Mutating a minibinder against an Enterobacterales phage tail protein

The target is a phage tail protein from Enterobacterales.

Target sequence: MKFRLKSCCYMLASGLTLVAVSPGAMATCSADSPYIGSVCFTAAAYCPMGYLAAEGQTIQINSYQALYSLLGTRYGGDGRATFQLPDLRGRSPIGQGQGPGLTDAPMGSTRGNEKVTLTVAQMPLHSHLATLSPTPGTTVVVNATENAGVSAAPSAANNQLAAASTPAARIYAPAGGTQVPLGGVSGGGSGGTITVQPNGSSQPFDTIPPQIALKACIASLGIYPTRD

Starting binder sequence: GKEDLLEMMEKILRILRMLIKEFDDKELKRKAITYYLIMVNLYDMLKESDDPERIKALKRLFKENMKEFLKVYFKENGKEFDFDVDEFFDQ

Predicted starting complex, target first:
Amino acid sequence: MKFRLKSCCYMLASGLTLVAVSPGAMATCSADSPYIGSVCFTAAAYCPMGYLAAEGQTIQINSYQALYSLLGTRYGGDGRATFQLPDLRGRSPIGQGQGPGLTDAPMGSTRGNEKVTLTVAQMPLHSHLATLSPTPGTTVVVNATENAGVSAAPSAANNQLAAASTPAARIYAPAGGTQVPLGGVSGGGSGGTITVQPNGSSQPFDTIPPQIALKACIASLGIYPTRD
Amino acid sequence: GKEDLLEMMEKILRILRMLIKEFDDKELKRKAITYYLIMVNLYDMLKESDDPERIKALKRLFKENMKEFLKVYFKENGKEFDFDVDEFFDQ
């Protein structure tokens, strides 16, 4: 059965637009004359011929003079017999220099931490509601003396309850019966303390986003890059 | 002095740049250009260095690459390499 060509062309044209894939930038190591000093990533376990693993190793200037003339000692080494490669293990490369409103990133510098431990200065200002749940305070003790009373009116000199001076004044009784509070007595406030327990353990936490590790390689052979 | 060294290196680089124009063989020309560019970067690194031991090492590397450039140049012209770079450079 032959499909109508006009209907097939419409479906094929629509399918072709849906399948159109823009070639992305390949972050792979070129096999064909890379610029010396180029950095690339591979999912293979090793760097291809003409590349060195970018693992911060010390290498001899005499064996890699072209690479040394491009890197110098920006990544380490004595600059007389040896220099070092960048160490990309566990690091994301960034553009060097200072963009508008950003911190400067000099060539060869490293920065960042995998973990952070917060300090008190790094916490936001905050407070906690605290309520005192009162406990019964100290008892108020009102003492009386067995001495006979000498004054019918209170004064600074005569301010203690005392034994009645006549038998008709029966103002003391055994404990018990219905109680009515004595007026003018104060004190015996509730005591207590508010203890705010420490919280937190100062444990470090990770600052790293989800990542996947690939082999980082640097071209040691190839085309020497020109300036200007 | 360092000043005299830099002046000598600048003169050498100007001469080598002119010699590059004389190459016909593309592969030999590419090798010569590579040695020349290495020497330019070594000169720039030496100009910015104040460490006497690093300056000494950079001078040695510059001379070594000058030797390699001249070997390629003499091969281009069908001649044996017959030039004492150390003697020339140290005058």

Every structure and every effect on binding described here comes from computational prediction, and none has been measured.

The first mutant is I38M, in helix 2 of the binder, and it ranks about level with the starting design. I38 rests against the target's A66 and Y224. Methionine keeps those contacts and also reaches the target's Q65, but the extra reach brings no clear benefit. The starting design remains the template, meaning the best design so far, from which each mutant is made and against which it is judged.

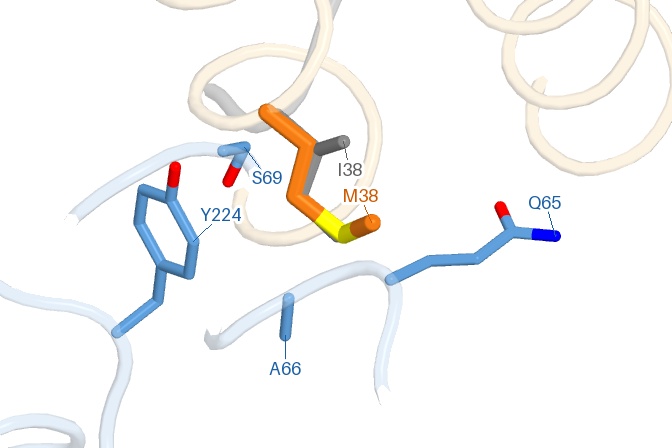
I38M near the target's Q65, A66 and Y224, with the old side chain in gray, the new one in orange and target residues in blue. Here and below, any dashes link polar atoms that lie close in one sampled model; the text goes by what most predictions agree on, which may be fewer bonds.

A57N, in binder helix 3, is predicted to be harmful. The alanine sits against the target's R80, and asparagine keeps that contact while adding a hydrogen bond to the R80 backbone. The new bond may not repay the cost of taking a polar amide out of water. The template keeps A57.

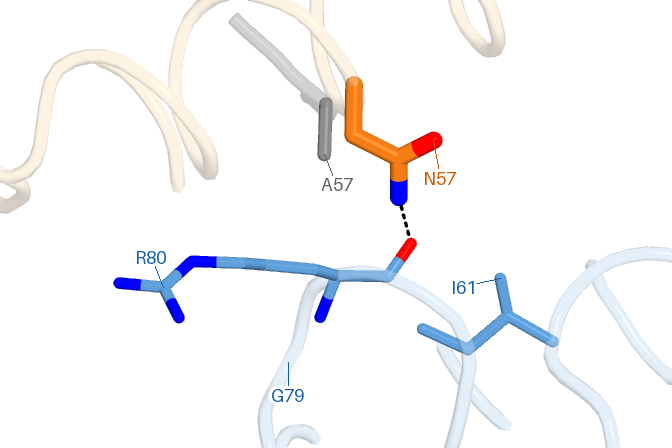
A57N beside the target's I61, G79 and R80.

L37Y together with I38M, both in helix 2, ranks higher than the template. Like the leucine, Y37 lies against the target's Y224 and T226, but it also reaches R227 and hydrogen bonds to its backbone. M38 again adds the target's Q65, and elsewhere binder R54 gains a hydrogen bond to the backbone of target D78. Since I38M alone makes little difference, the tyrosine is the likelier source of the gain, though the two may cooperate. Both mutations go into the template.

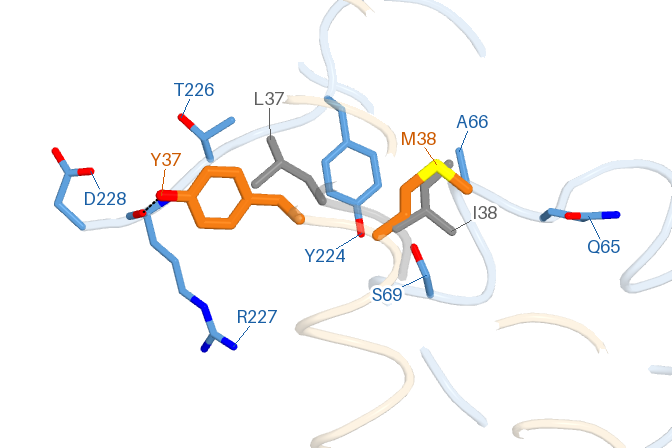
L37Y and I38M with the target's Q65, A66, Y224, T226 and R227.

Combining N41M in helix 2 with E53Y in helix 3 is predicted to be very harmful. In the template, N41 touches the target's S69 and hydrogen bonds to its Y224 and R227, while E53 lies along target R80. The mutant cannot be placed reliably on the target, so there are no new contacts to read. Methionine cannot replace the amide's hydrogen bonds, which is a plausible cause, but E53Y could also be responsible. Neither is kept.

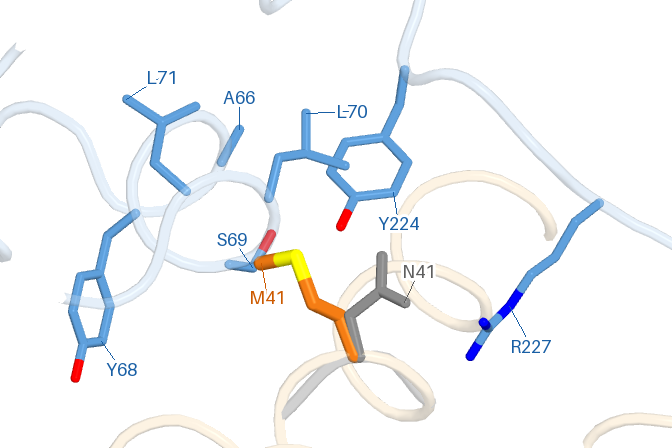
N41M, overlaid on the template's pose, among the target's S69, Y224 and R227.

With M45Q, in helix 2, the design ranks far lower. M45 covers the target's Y68 and S69, whereas the glutamine mutant has no dependable predicted binding arrangement. The two side chains are similar in length, so the trouble probably comes from putting a polar amide where the target's aromatic ring favors a nonpolar partner. M45 stays.

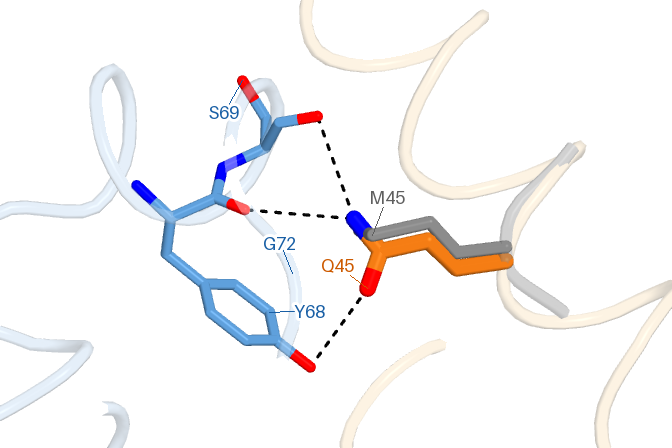
M45Q next to the target's Y68, S69 and G72.

L42F, also in helix 2, is predicted to be helpful. Leucine reaches only S69 on the target, while phenylalanine spreads across Q65, Y68 and S69. Binder M38 picks up target S69 as well, although binder N41 loses its hydrogen bond to target R227. The larger ring appears to fill space along the target helix well enough to outweigh that loss. F42 joins Y37 and M38 in the template.

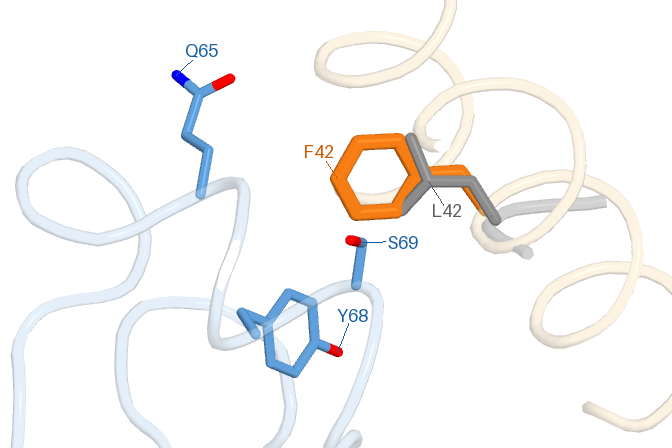
L42F facing the target's Q65, Y68 and S69.

The helix 2 pair T34I and Y37F ranks lower. Binder position 34 touches the target's Y224 as either threonine or isoleucine. In the current template, Y37 contacts target Y224 and T226 and no longer shows its bond to the R227 backbone, while F37 touches all of these residues. Lost contacts therefore do not explain the drop. Each mutation removes a hydroxyl, which may matter near solvent, but their effects cannot be separated. The template is unchanged.

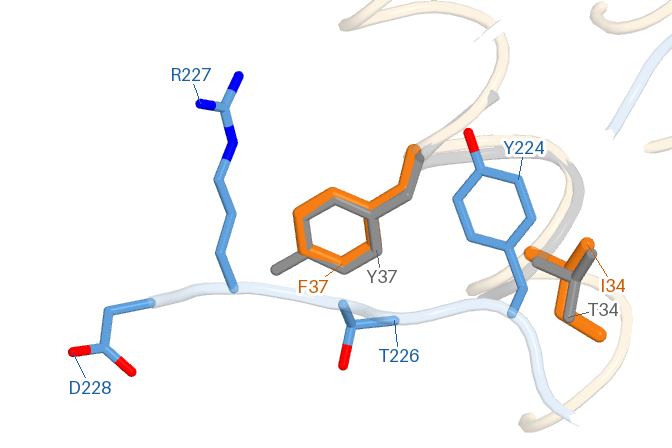
T34I and Y37F with the target's Y224, T226 and R227.

Making L58M and L61T in helix 3 is predicted to be strongly harmful. Binder position 58 only grazes the target's Y68, before and after. Binder L61, however, nestles among the target's I61, Q65 and Y68, and the shorter, more polar threonine retains only Q65. That lost hydrophobic packing is the likely cause, though L61T is not tested alone. Both leucines stay.

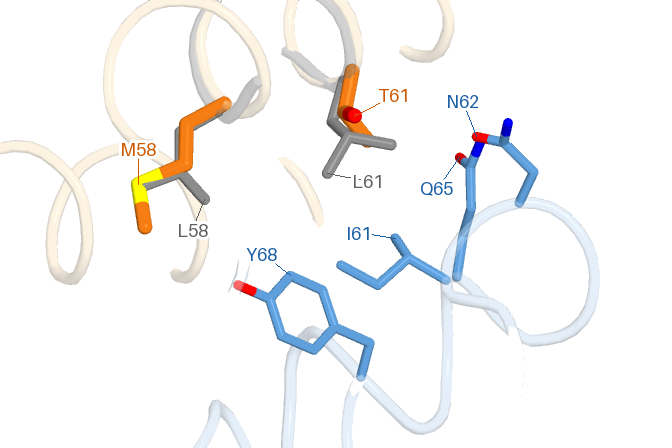
L58M and L61T near the target's I61, Q65 and Y68.

L58E, on its own, ranks lower than the template. Glutamate turns the leucine's marginal contact with target Y68 into a hydrogen bond, and binder Y37 regains contact with target R227. Partly burying a charge, or losing a leucine that supports the binder's fold, may cost more than these contacts return. As with A57N, an added hydrogen bond does not ensure a better prediction, and the mutation is dropped.

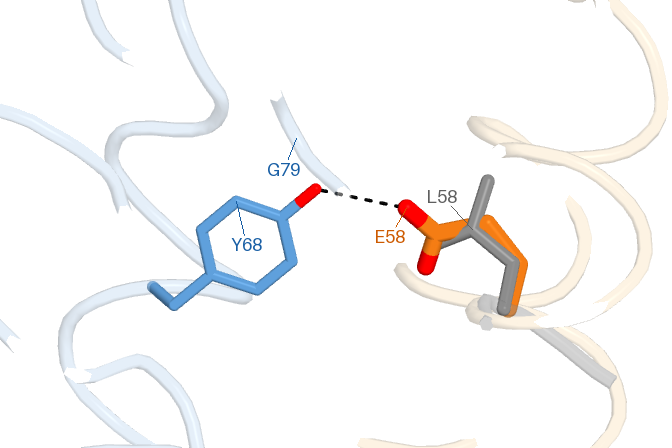
L58E beside the target's Y68 and G79.

A mutant carrying M38F in helix 2 and R54I in helix 3 ranks much lower. M38 spans the target's Q65, A66, S69 and Y224, but phenylalanine holds only A66 and Y224, and binder E64 loses its hydrogen bond to target Q65. Binder position 54 touches target G79 with either side chain. The contacts suggest that a rigid ring fits poorly at position 38, where both isoleucine and methionine are accommodated, although R54I may contribute. Neither is carried forward.

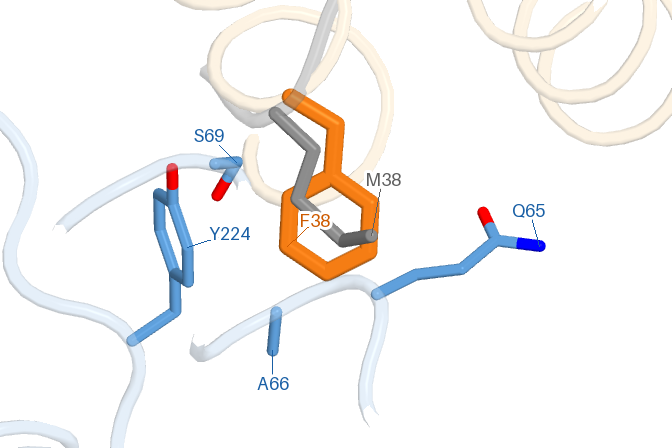
M38F among the target's Q65, A66, S69 and Y224.

E64Q, in helix 3, is predicted to be harmless, with no clear gain. Glutamate and glutamine both hydrogen bond to the target's Q65, so the negative charge seems dispensable. A salt bridge also appears between binder R17 and target D228 without lifting the ranking. The template retains E64.

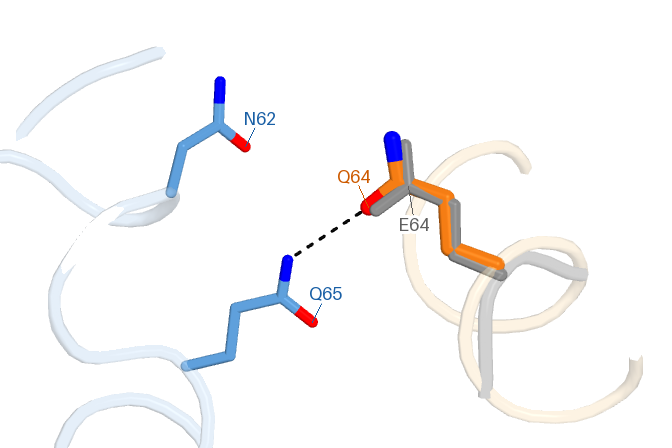
E64Q with the target's N62 and Q65.

M45F in helix 2 plus R54M in helix 3 leaves the ranking about where it is. F45 preserves the methionine's contacts with target Y68 and S69 and extends to G72, while M54 touches target G79 as the arginine does. Set beside M45Q, this suggests that nonpolar character matters more than exact shape at position 45. The pair is not adopted.

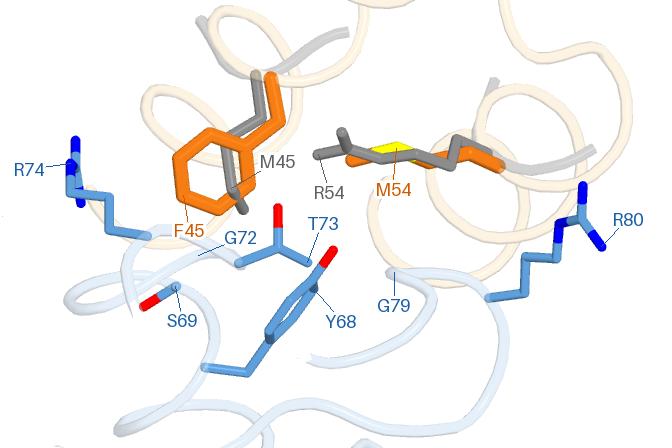
M45F and R54M near the target's Y68, S69, G72 and G79.

The single mutation R54V is predicted to be harmless but no improvement. Valine maintains the contact with target G79, so this spot beside a target loop apparently needs neither arginine's length nor its charge. Tolerance of valine also makes M38F the stronger suspect in the earlier pairing with R54I. The template keeps R54.

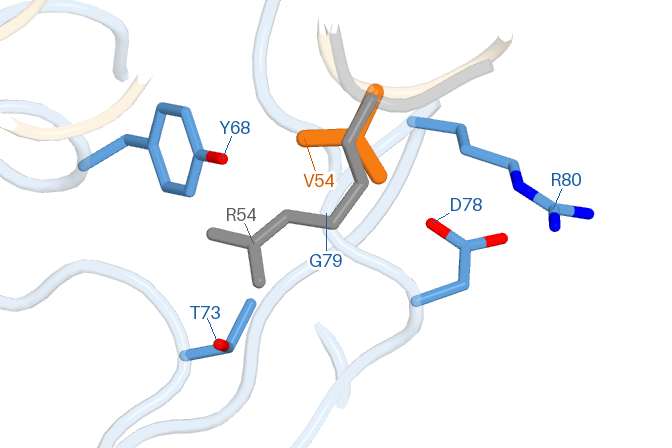
R54V alongside the target's D78, G79 and R80.

R17E, a charge reversal in binder helix 1, ranks about the same as the template. Neither side chain makes a persistent contact with the target, which suggests that the salt bridge to target D228 in the E64Q mutant is incidental. R17 stays.

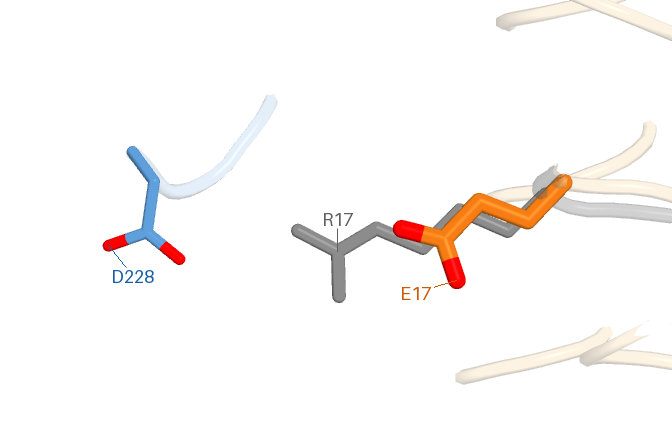
R17E and the target's D228.

Y37L in helix 2, combined with A57W in helix 3, is predicted to be very harmful. L37 still meets the target's Y224 and T226, and W57 still meets its R80, but binder R54 loses touch with target G79. These small contact changes hardly explain so large a drop. Bulky tryptophan may push the binder away from that target loop, and Y37L undoes part of an earlier helpful pair, so either could contribute. Both are discarded.

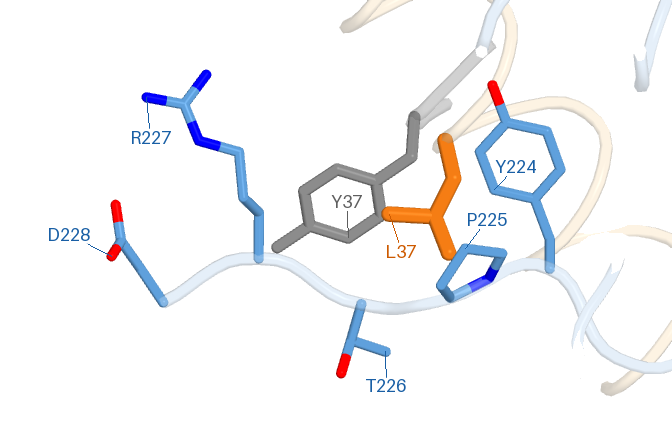
Y37L against the target's Y224, T226 and R227.

With F42I in helix 2 and A57M in helix 3, the design ranks lower. Isoleucine gives up the ring's contacts with target Q65 and Y68 and only brushes S69. M57 keeps target R80 and adds target I61 and Y68, but binder M38 loses target S69 and binder L61 loses target I61. The loss of the ring fits the earlier L42F result, though M57 may also crowd its neighbor L61. The template stands.

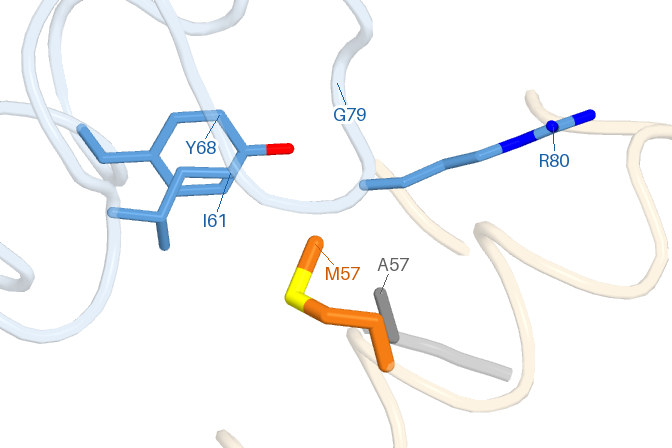
A57M among the target's I61, Y68 and R80.

The best design overall is the template carrying L37Y, I38M and L42F. It ranks far higher than the starting design, and its interface is predicted with confidence.

Final binder sequence: GKEDLLEMMEKILRILRMLIKEFDDKELKRKAITYYYMMVNFYDMLKESDDPERIKALKRLFKENMKEFLKVYFKENGKEFDFDVDEFFDQ

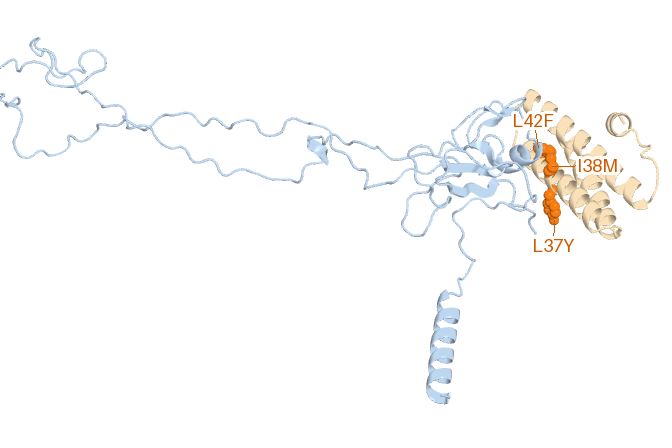
The whole final complex, with the target in pale blue, the binder in pale orange and the side chains changed by L37Y, I38M and L42F as orange spheres.

For this target, the predictions favor a binder whose helices 2 and 3 lay nonpolar side chains over the target's I61, Q65, A66, Y68, S69 and Y224. On the binder, that means phenylalanine at 42, methionine or isoleucine at 38, methionine or phenylalanine at 45, and leucine at 61. Tyrosine is favored at 37, where it meets the target's Y224 and T226, with binder T34 nearby.

Around that core, the favored design keeps polar partners. Binder N41 hydrogen bonds to target Y224, binder R60 to target N62, and binder E64 and N65 to target Q65, with glutamine serving about as well at 64. Binder D44 and D51 form salt bridges with target R227 and R80, respectively. The roles of binder D44, D51, R60 and N65 rest on modelled contacts alone, while positions 17 and 54 tolerate change.

The predictions disfavor glutamine at binder position 45, glutamate at 58 and asparagine at 57, even though the latter two add hydrogen bonds. With less certainty, because the evidence comes from paired mutations, they also argue against a ring at 38, a short polar residue at 61, a bulky replacement for A57, and giving up N41, Y37 or F42.